The target was a DUF2147 domain-containing protein from the Bacteroidota/Chlorobiota group.

Target sequence: MKRNILFLLFAVAFSMMAHSQVDQILGRWKTIDDEDGSTKSIVYIFKATNGKYYGKIEHLFKNPDKKCTACTGANKDKPVSGMLILNEMTEKNGTLTGGTILDPNNGKIYKCNISYDAKTGNLSVRGSLDRGGIIGRTQTWVKNK

Starting binder sequence: GNHGDLSDEELLAMRQTNLPIVQAQLEEAIAAGDDPELERFFRDIAEQLEEEIRETKAAIAAQ

This is the structural model for those sequences.
């Protein structure tokens, strides 16, 4: 009896910690230009009513009227501002995974993993491919208050 | 909190937009033939998008 209650309380506490960590991924985030350190965009990460997580570009600082000229198909020449770039993400162990990131600079879709770094308060956003991808690297996104 | 909503029409449009992009990237990965993990990733995403498109169309039709 007492041992089973302890395991149940531990399992509940672990689940609550993972859920709280995902909540820290949501909200508005600055993307940073690696070359000059300036803010490129604001991305809004949110949970939709279907239980999945999405992210849209809310604002572009340097070129607010930018079109996705590198995109193909229905994305060709669409405004980059307002574009859904994080799609179909699911929660796993306090991270977002299982979904994709669209890069408006080349119109390509990548596997995406997102985690919150409690030491810095930043997101680690990994668009990954094993080989041959244009973007197979980690970006750091900074909280936008 | 940070909750938003996407209508079934918005989801369908996004999924229909992304499917041919993913399919093209899958075909590129197949033609290159040197990265089976990338090929599996794009195949899995394309299959998920096809299923979600089907389900989203059915949800719209039921309205």
């Amino acid at each position: 009896m007492k041992r089973n209650i302890l395991f149940l309380l531990f399992a509940v506490a672990f689940s609550m910690m993972a859920h709280s960590q995902v909540d820290q991924i949501l909200g508005r985030w600055k993307t940073i230009d690696d070359e000059d350190g300036s803010t490129k965009s604001i991305v809004y990460i949110f949970k939709a009513t279907n239980g999945k997580y999405y992210g849209k570009i809310e604002h572009l600082f340097k070129n607010p009227d930018k079109k996705c000229t590198a995109c193909t198909g229905a994305n060709k020449d669409k405004p980059v501002s307002g574009m859904l770039i994080l799609n179909e993400m699911t929660e796993k162990n306090g991270t977002l995974t299982g979904g994709t990131i669209l890069d408006p600079n080349n119109g390509k879709i990548y596997k995406c993993n997102i985690s919150y770094d409690a030491k810095t308060g930043n997101l680690s956003v990994r668009g990954s491919l094993d080989r041959g991808g244009i973007i197979g690297r980690t970006q750091t996104w900074v909280k936008n208050k | 909190g940070n909750h938003g909503d996407l209508s079934d029409e918005e989801l369908l449009a996004m999924r229909q937009t992304n499917l041919p992009i993913v399919q093209a990237q899958l075909e590129e990965a197949i033609a290159a033939g040197d990265d089976p993990e990338l090929e599996r990733f794009f195949r899995d995403i394309a299959e998920q998008l096809e299923e979600e498109i089907r389900e989203t169309k059915a949800a719209i039709a039921a309205q």

All structures and binding effects reported here were computed, and none were measured.

## Variant 1: V22→A

V22, in the binder's first helix, rested against target I109. With V22→A, the binder was predicted to bind more avidly, and this became the current lead. Alanine only grazed I109, while binder T17 gained a hydrogen bond to the backbone of target A74. The smaller side chain may have let the helix settle better.

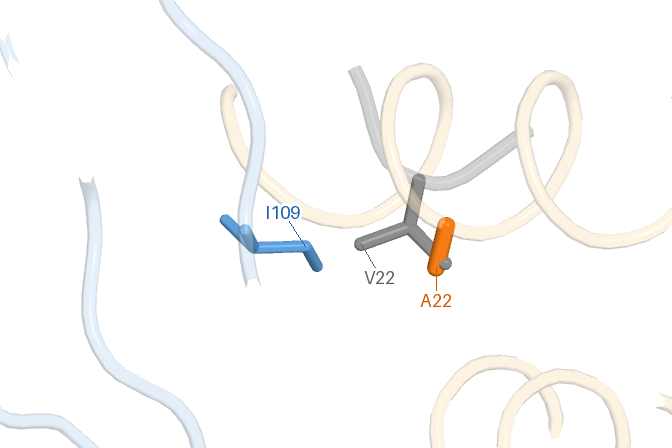
V22→A beside target I109, with the old side chain gray, the new one orange and target residues blue. Dashes in these pictures mark polar contacts in a single prediction; a bond that most other predictions lack is treated as absent in the text.

## Variant 2: R15→M

Binder R15, in the first helix, formed a salt bridge with target E88 and lay near the like-charged target K52. R15→M was computed to be strongly unfavorable. Methionine barely reached E88, suggesting that a long side chain without the charge was not enough.

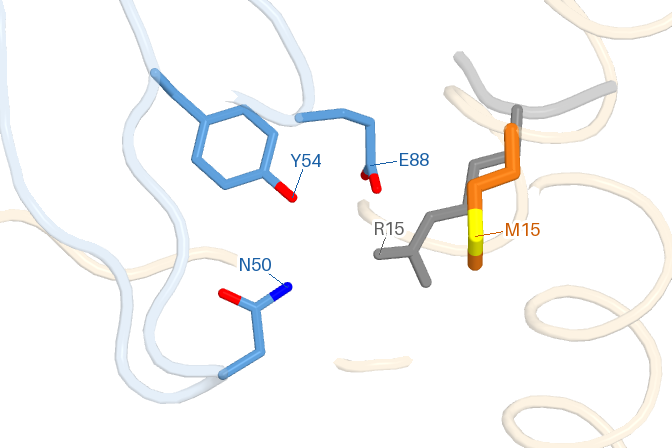
R15→M with target N50, Y54 and E88.

## Variant 3: L6→P

L6, in the binder's N-terminal loop, nestled against target F46, Y54 and L84. The prediction classed L6→P as strongly affinity-reducing. Proline kept only F46, and binder N2 lost its backbone hydrogen bond to target K47, although binder D5 gained contacts with target A48 and T49. The short, rigid residue probably underfilled the hydrophobic patch and redirected the loop.

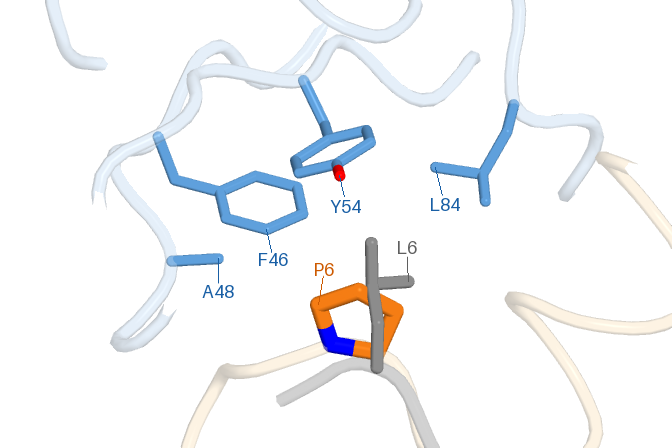
L6→P with target F46, A48, Y54 and L84.

## Variant 4: L6→M and L49→N

Binder L6 occupied that same patch, while L49 in the second helix brushed target E88. Following both substitutions, modelled binding was severely impaired. No reliable bound arrangement emerged, so contacts could not explain the result, and neither substitution could be blamed individually.

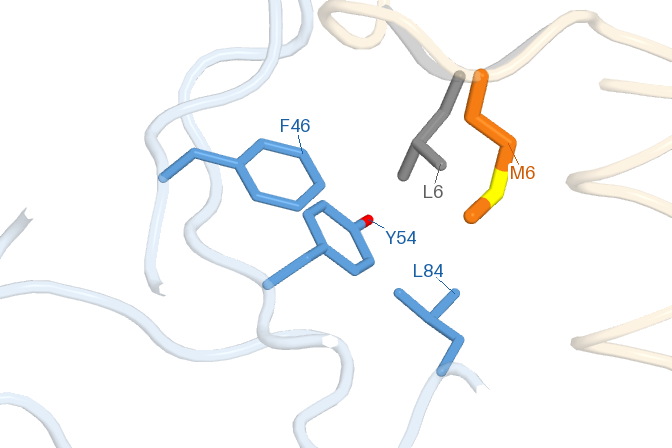
L6→M, laid onto the earlier design's pose, with target F46, Y54 and L84.

## Variant 5: R15→I

Isoleucine replaced the binder arginine that paired with target E88. Compared with the current lead, R15→I was predicted to reduce affinity sharply. The binder could not be placed with confidence, though losing the charge pair was a plausible cause.

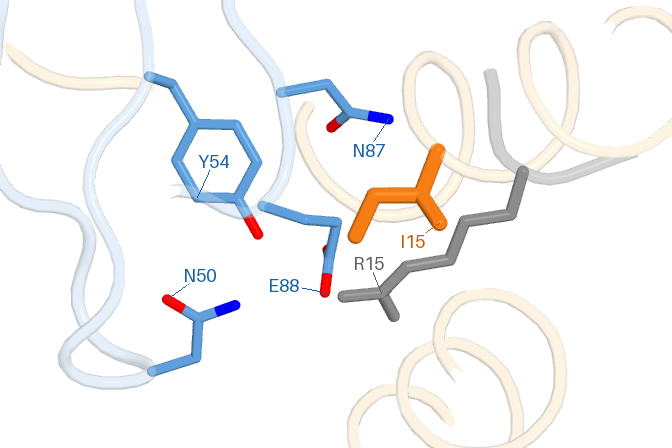
R15→I with target N50, Y54, N87 and E88.

## Variant 6: E52→K

Binder E52, in the second helix, formed a salt bridge with target K52 and sat near target E88. The E52→K variant's predicted engagement faded greatly. The new lysine held no lasting target contact. Reversing the charge removed the bridge and probably introduced repulsion from the target's lysine.

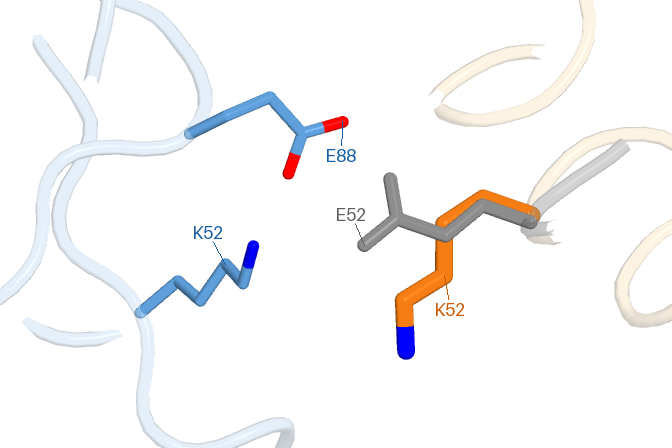
Binder E52→K with target K52 and E88.

## Variant 7: G4→E

G4, in the binder's N-terminal loop, shared a backbone hydrogen bond with target K47. With G4→E, the model indicated more avid binding, making this the current lead, with V22→A retained. Glutamate preserved the backbone bond, lay against target F46 and formed a salt bridge with target K56. Binder E37 also paired with target K111. The added side chain apparently used surface that glycine had left bare.

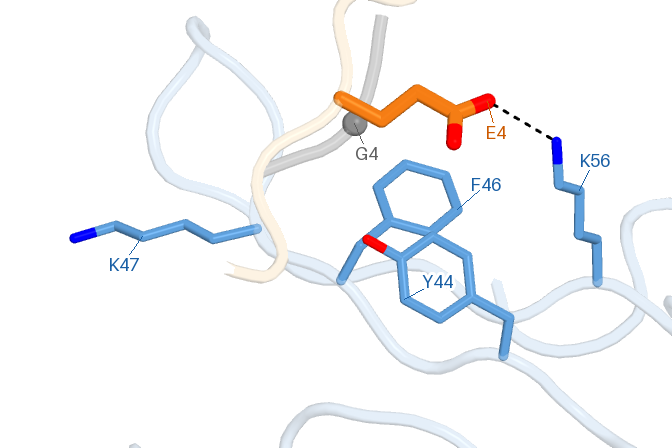
G4→E with target Y44, F46, K47 and K56.

## Variant 8: M14→V

In the current lead, first-helix M14 lay against target N87 and E88. M14→V had essentially no computed effect and was not kept. Valine just touched N87, and binder R15 gained a hydrogen bond to target Y54. Either methionine's contacts contributed little or the new bond compensated.

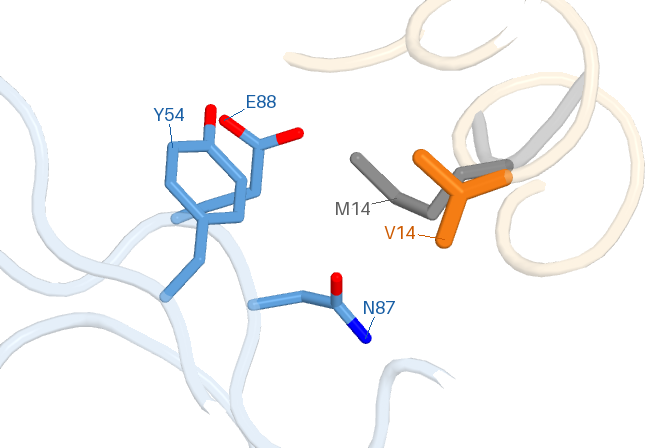
M14→V with target Y54, N87 and E88.

## Variant 9: M14→Y

Tyrosine replaced the same binder methionine beside target N87 and E88. This variant fell into the strongly affinity-reducing class of predictions. The ring leaned on target L84, which binder L6 no longer touched. Since valine had been tolerated, the bulky ring may have crowded L6 out of position.

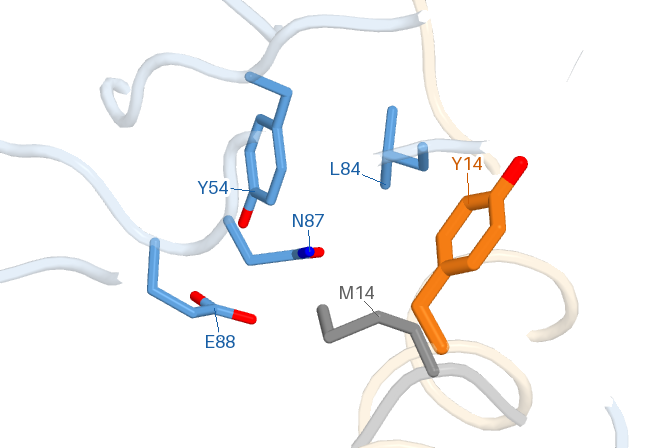
M14→Y with target Y54, L84, N87 and E88.

## Variant 10: R15→D

Binder R15, the partner of target E88, became aspartate. Following R15→D, the complex showed badly impaired binding in the model. Aspartate hydrogen-bonded to target N87 but put a negative charge near E88, likely turning attraction into repulsion.

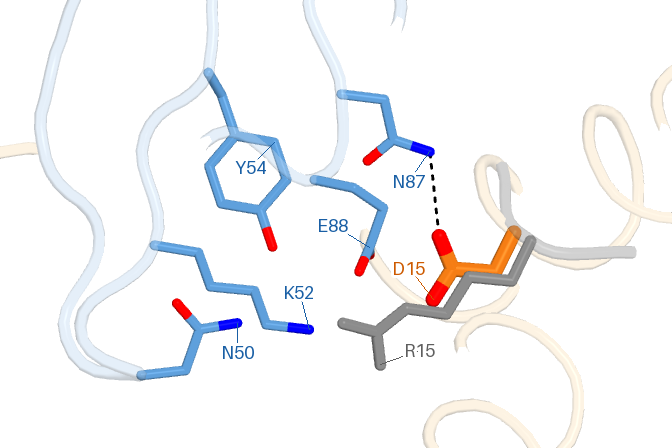
R15→D with target N50, K52, Y54, N87 and E88.

## Variant 11: R15→V

Valine was placed at binder position 15, where arginine bridged to target E88. Relative to the current lead, R15→V was expected to lower affinity substantially. Valine scarcely contacted E88. As with the earlier replacements, the missing positive charge offered the simplest explanation.

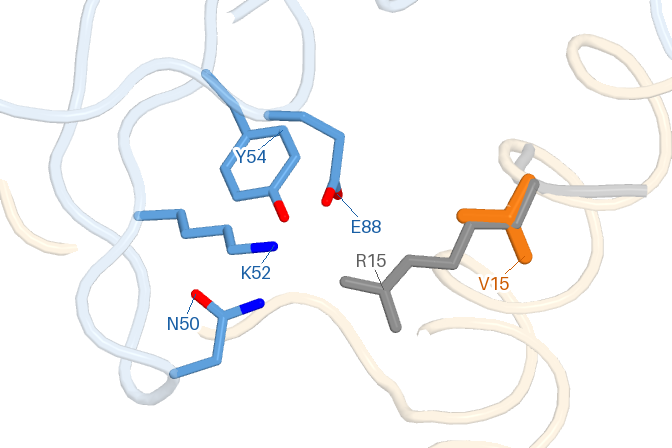
R15→V with target N50, K52, Y54 and E88.

## Variant 12: D5→E and N18→L

Binder loop residue D5 skimmed target T49, and first-helix N18 lightly touched target N87 and I109. This variant's modelled engagement fell steeply. E5 still skimmed T49, and L18 settled against N87. Binder E4 lost its bridge to target K56, while binder L6 and L11 left target L84 and Y54, respectively. The N-terminal region had apparently shifted, though either substitution could have caused that.

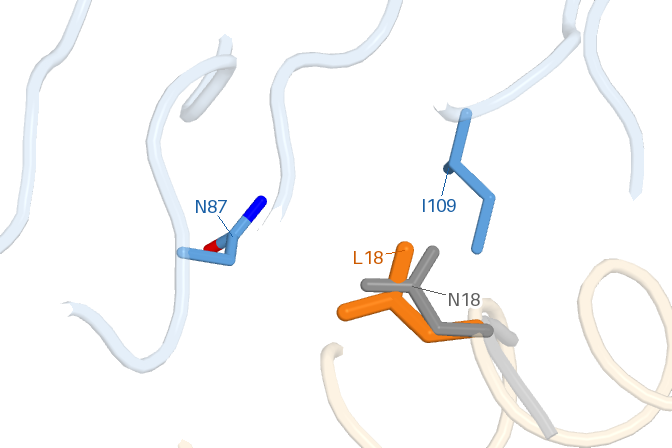
N18→L with target N87 and I109.

## Variant 13: E4→Q

Binder E4 touched target F46, bonded to the K47 backbone and paired with K56. With E4→Q, the binder was predicted to bind about as before, and the current lead stayed. Glutamine kept the first two interactions and hydrogen-bonded to K56, so a neutral polar partner seemed sufficient. Salt bridges from binder D34 and E37 to target R131 and K111 vanished without evident cost.

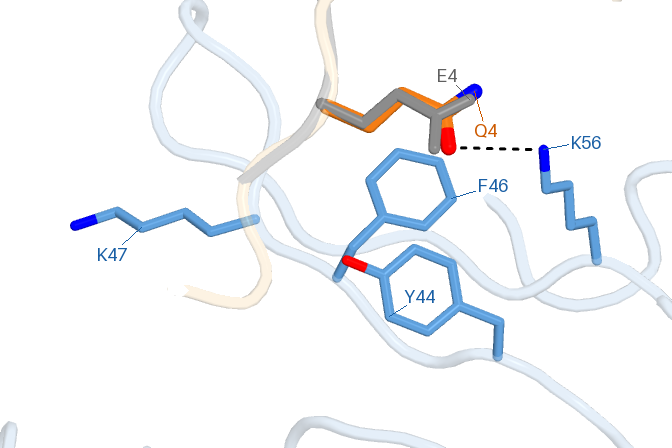
E4→Q with target Y44, F46, K47 and K56.

## Variant 14: E4→R and I21→V

Binder E4 paired with target K56, and first-helix I21 rested on target I109. Together, the substitutions were highly unfavorable for predicted binding. Arginine kept the F46 and K47 contacts on the target but brought like charge near K56, while valine still touched I109. Repulsion was the likelier cause, although neither substitution was tested alone.

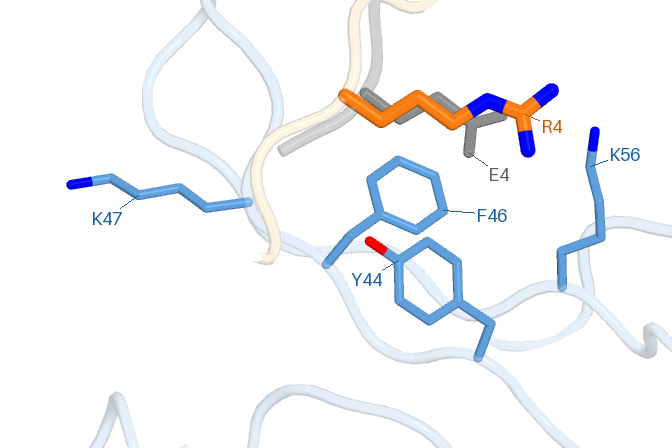
E4→R with target Y44, F46, K47 and K56.

## Variant 15: F41→L

F41, in the binder's second helix, lay across target T100, Y110 and K111. By computation, F41→L was markedly affinity-reducing. Leucine retained only K111, and binder T17 lost its bond to target A74. The broad aromatic ring probably covered this surface in a way leucine could not.

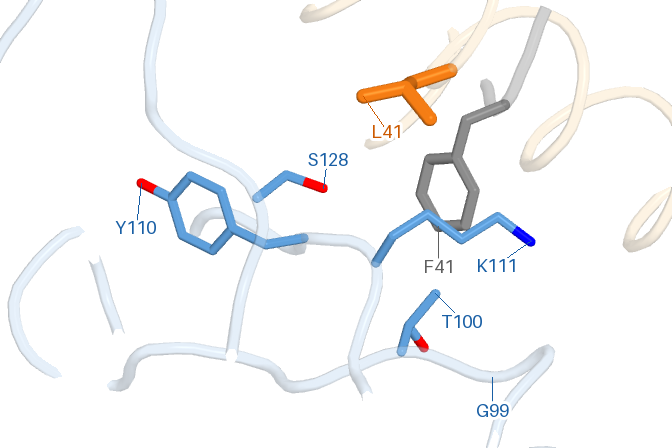
F41→L with target G99, T100, Y110, K111 and S128.

## Variant 16: H3→D

Binder loop residue H3 leaned against target K47. After H3→D, predicted binding was impaired. Aspartate hydrogen-bonded to target Y44 instead of pairing with the lysine. Binder N2 lost its contacts with target L26, Y44 and K47, and new contacts between binder D5 and target T49 apparently failed to compensate.

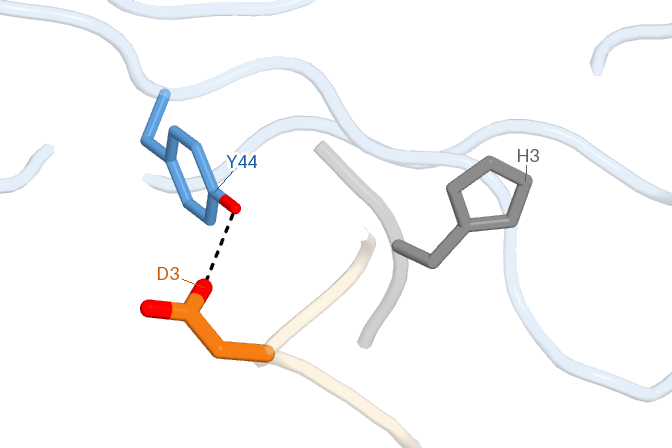
H3→D with target Y44, the old binder laid onto the new pose.

## Variant 17: L38→A and F42→Y

In the binder's second helix, L38 contacted target R131 and F42 barely reached target I109. The pair was predicted to enhance affinity and joined V22→A and G4→E in the current lead. Alanine made no persistent target contact. Tyrosine pressed against I109 and hydrogen-bonded to its backbone, and binder N18 and Q25 also closed onto I109. The added hydroxyl plausibly helped, but the substitutions were not separated.

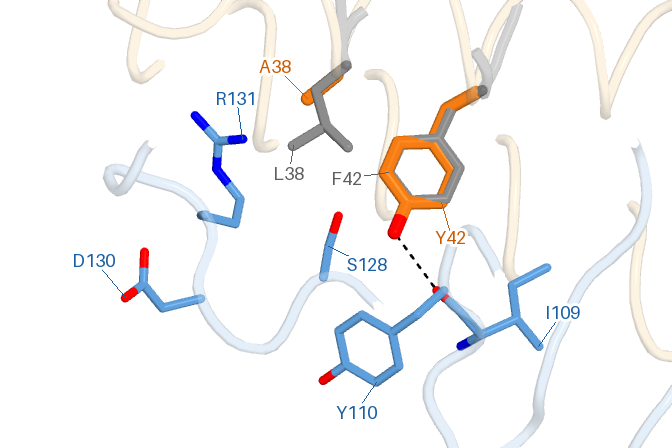
F42→Y and L38→A with target I109, Y110, S128, D130 and R131.

## Variant 18: R15→H and Y42→I

Binder R15 bridged to target E88, and binder Y42 bonded to the backbone of target I109. This variant's computed engagement dropped drastically. No trustworthy complex was obtained. Both interactions were probably lost, since histidine is short and mostly neutral and isoleucine lacks a hydroxyl, but their separate effects were unknown.

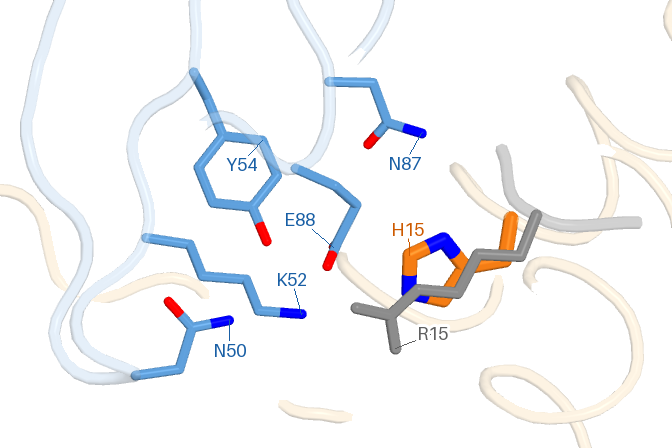
R15→H with target N50, K52, Y54, N87 and E88.

## Best design and target preferences

Variant 17, carrying G4→E, V22→A, L38→A and F42→Y, was best overall. It was predicted to bind far better than the starting design, with a confidently modelled interface.

Final binder sequence: GNHEDLSDEELLAMRQTNLPIAQAQLEEAIAAGDDPEAERFYRDIAEQLEEEIRETKAAIAAQ

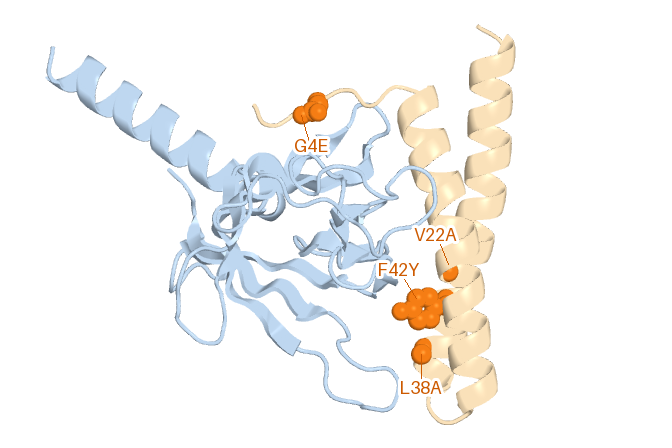
The final complex, with the target pale blue, the binder pale orange and side chains that differ from the start as orange spheres.

The predictions favored an N-terminal loop whose residues 2 and 4 made backbone bonds with target K47. Histidine was preferred to aspartate at binder position 3, glutamate or glutamine at 4 suited target K56, and leucine at 6 covered target F46, Y54 and L84.

They also favored complementary charges, with binder R15 facing target E88 and binder E52 facing target K52. Binder position 14 accepted methionine or the smaller valine.

Around target I109 and Y110, the preferred binder had a small alanine at 22, phenylalanine at 41 and, tested only alongside alanine at 38, tyrosine at 42 bonding to the I109 backbone.

The predictions argued against removing the positive charge at binder position 15, reversing the charge at 52, placing proline at 6 or a bulky ring at 14, and shrinking F41. Arginine at 4, opposite target K56, also looked best avoided, though it was tried only in combination.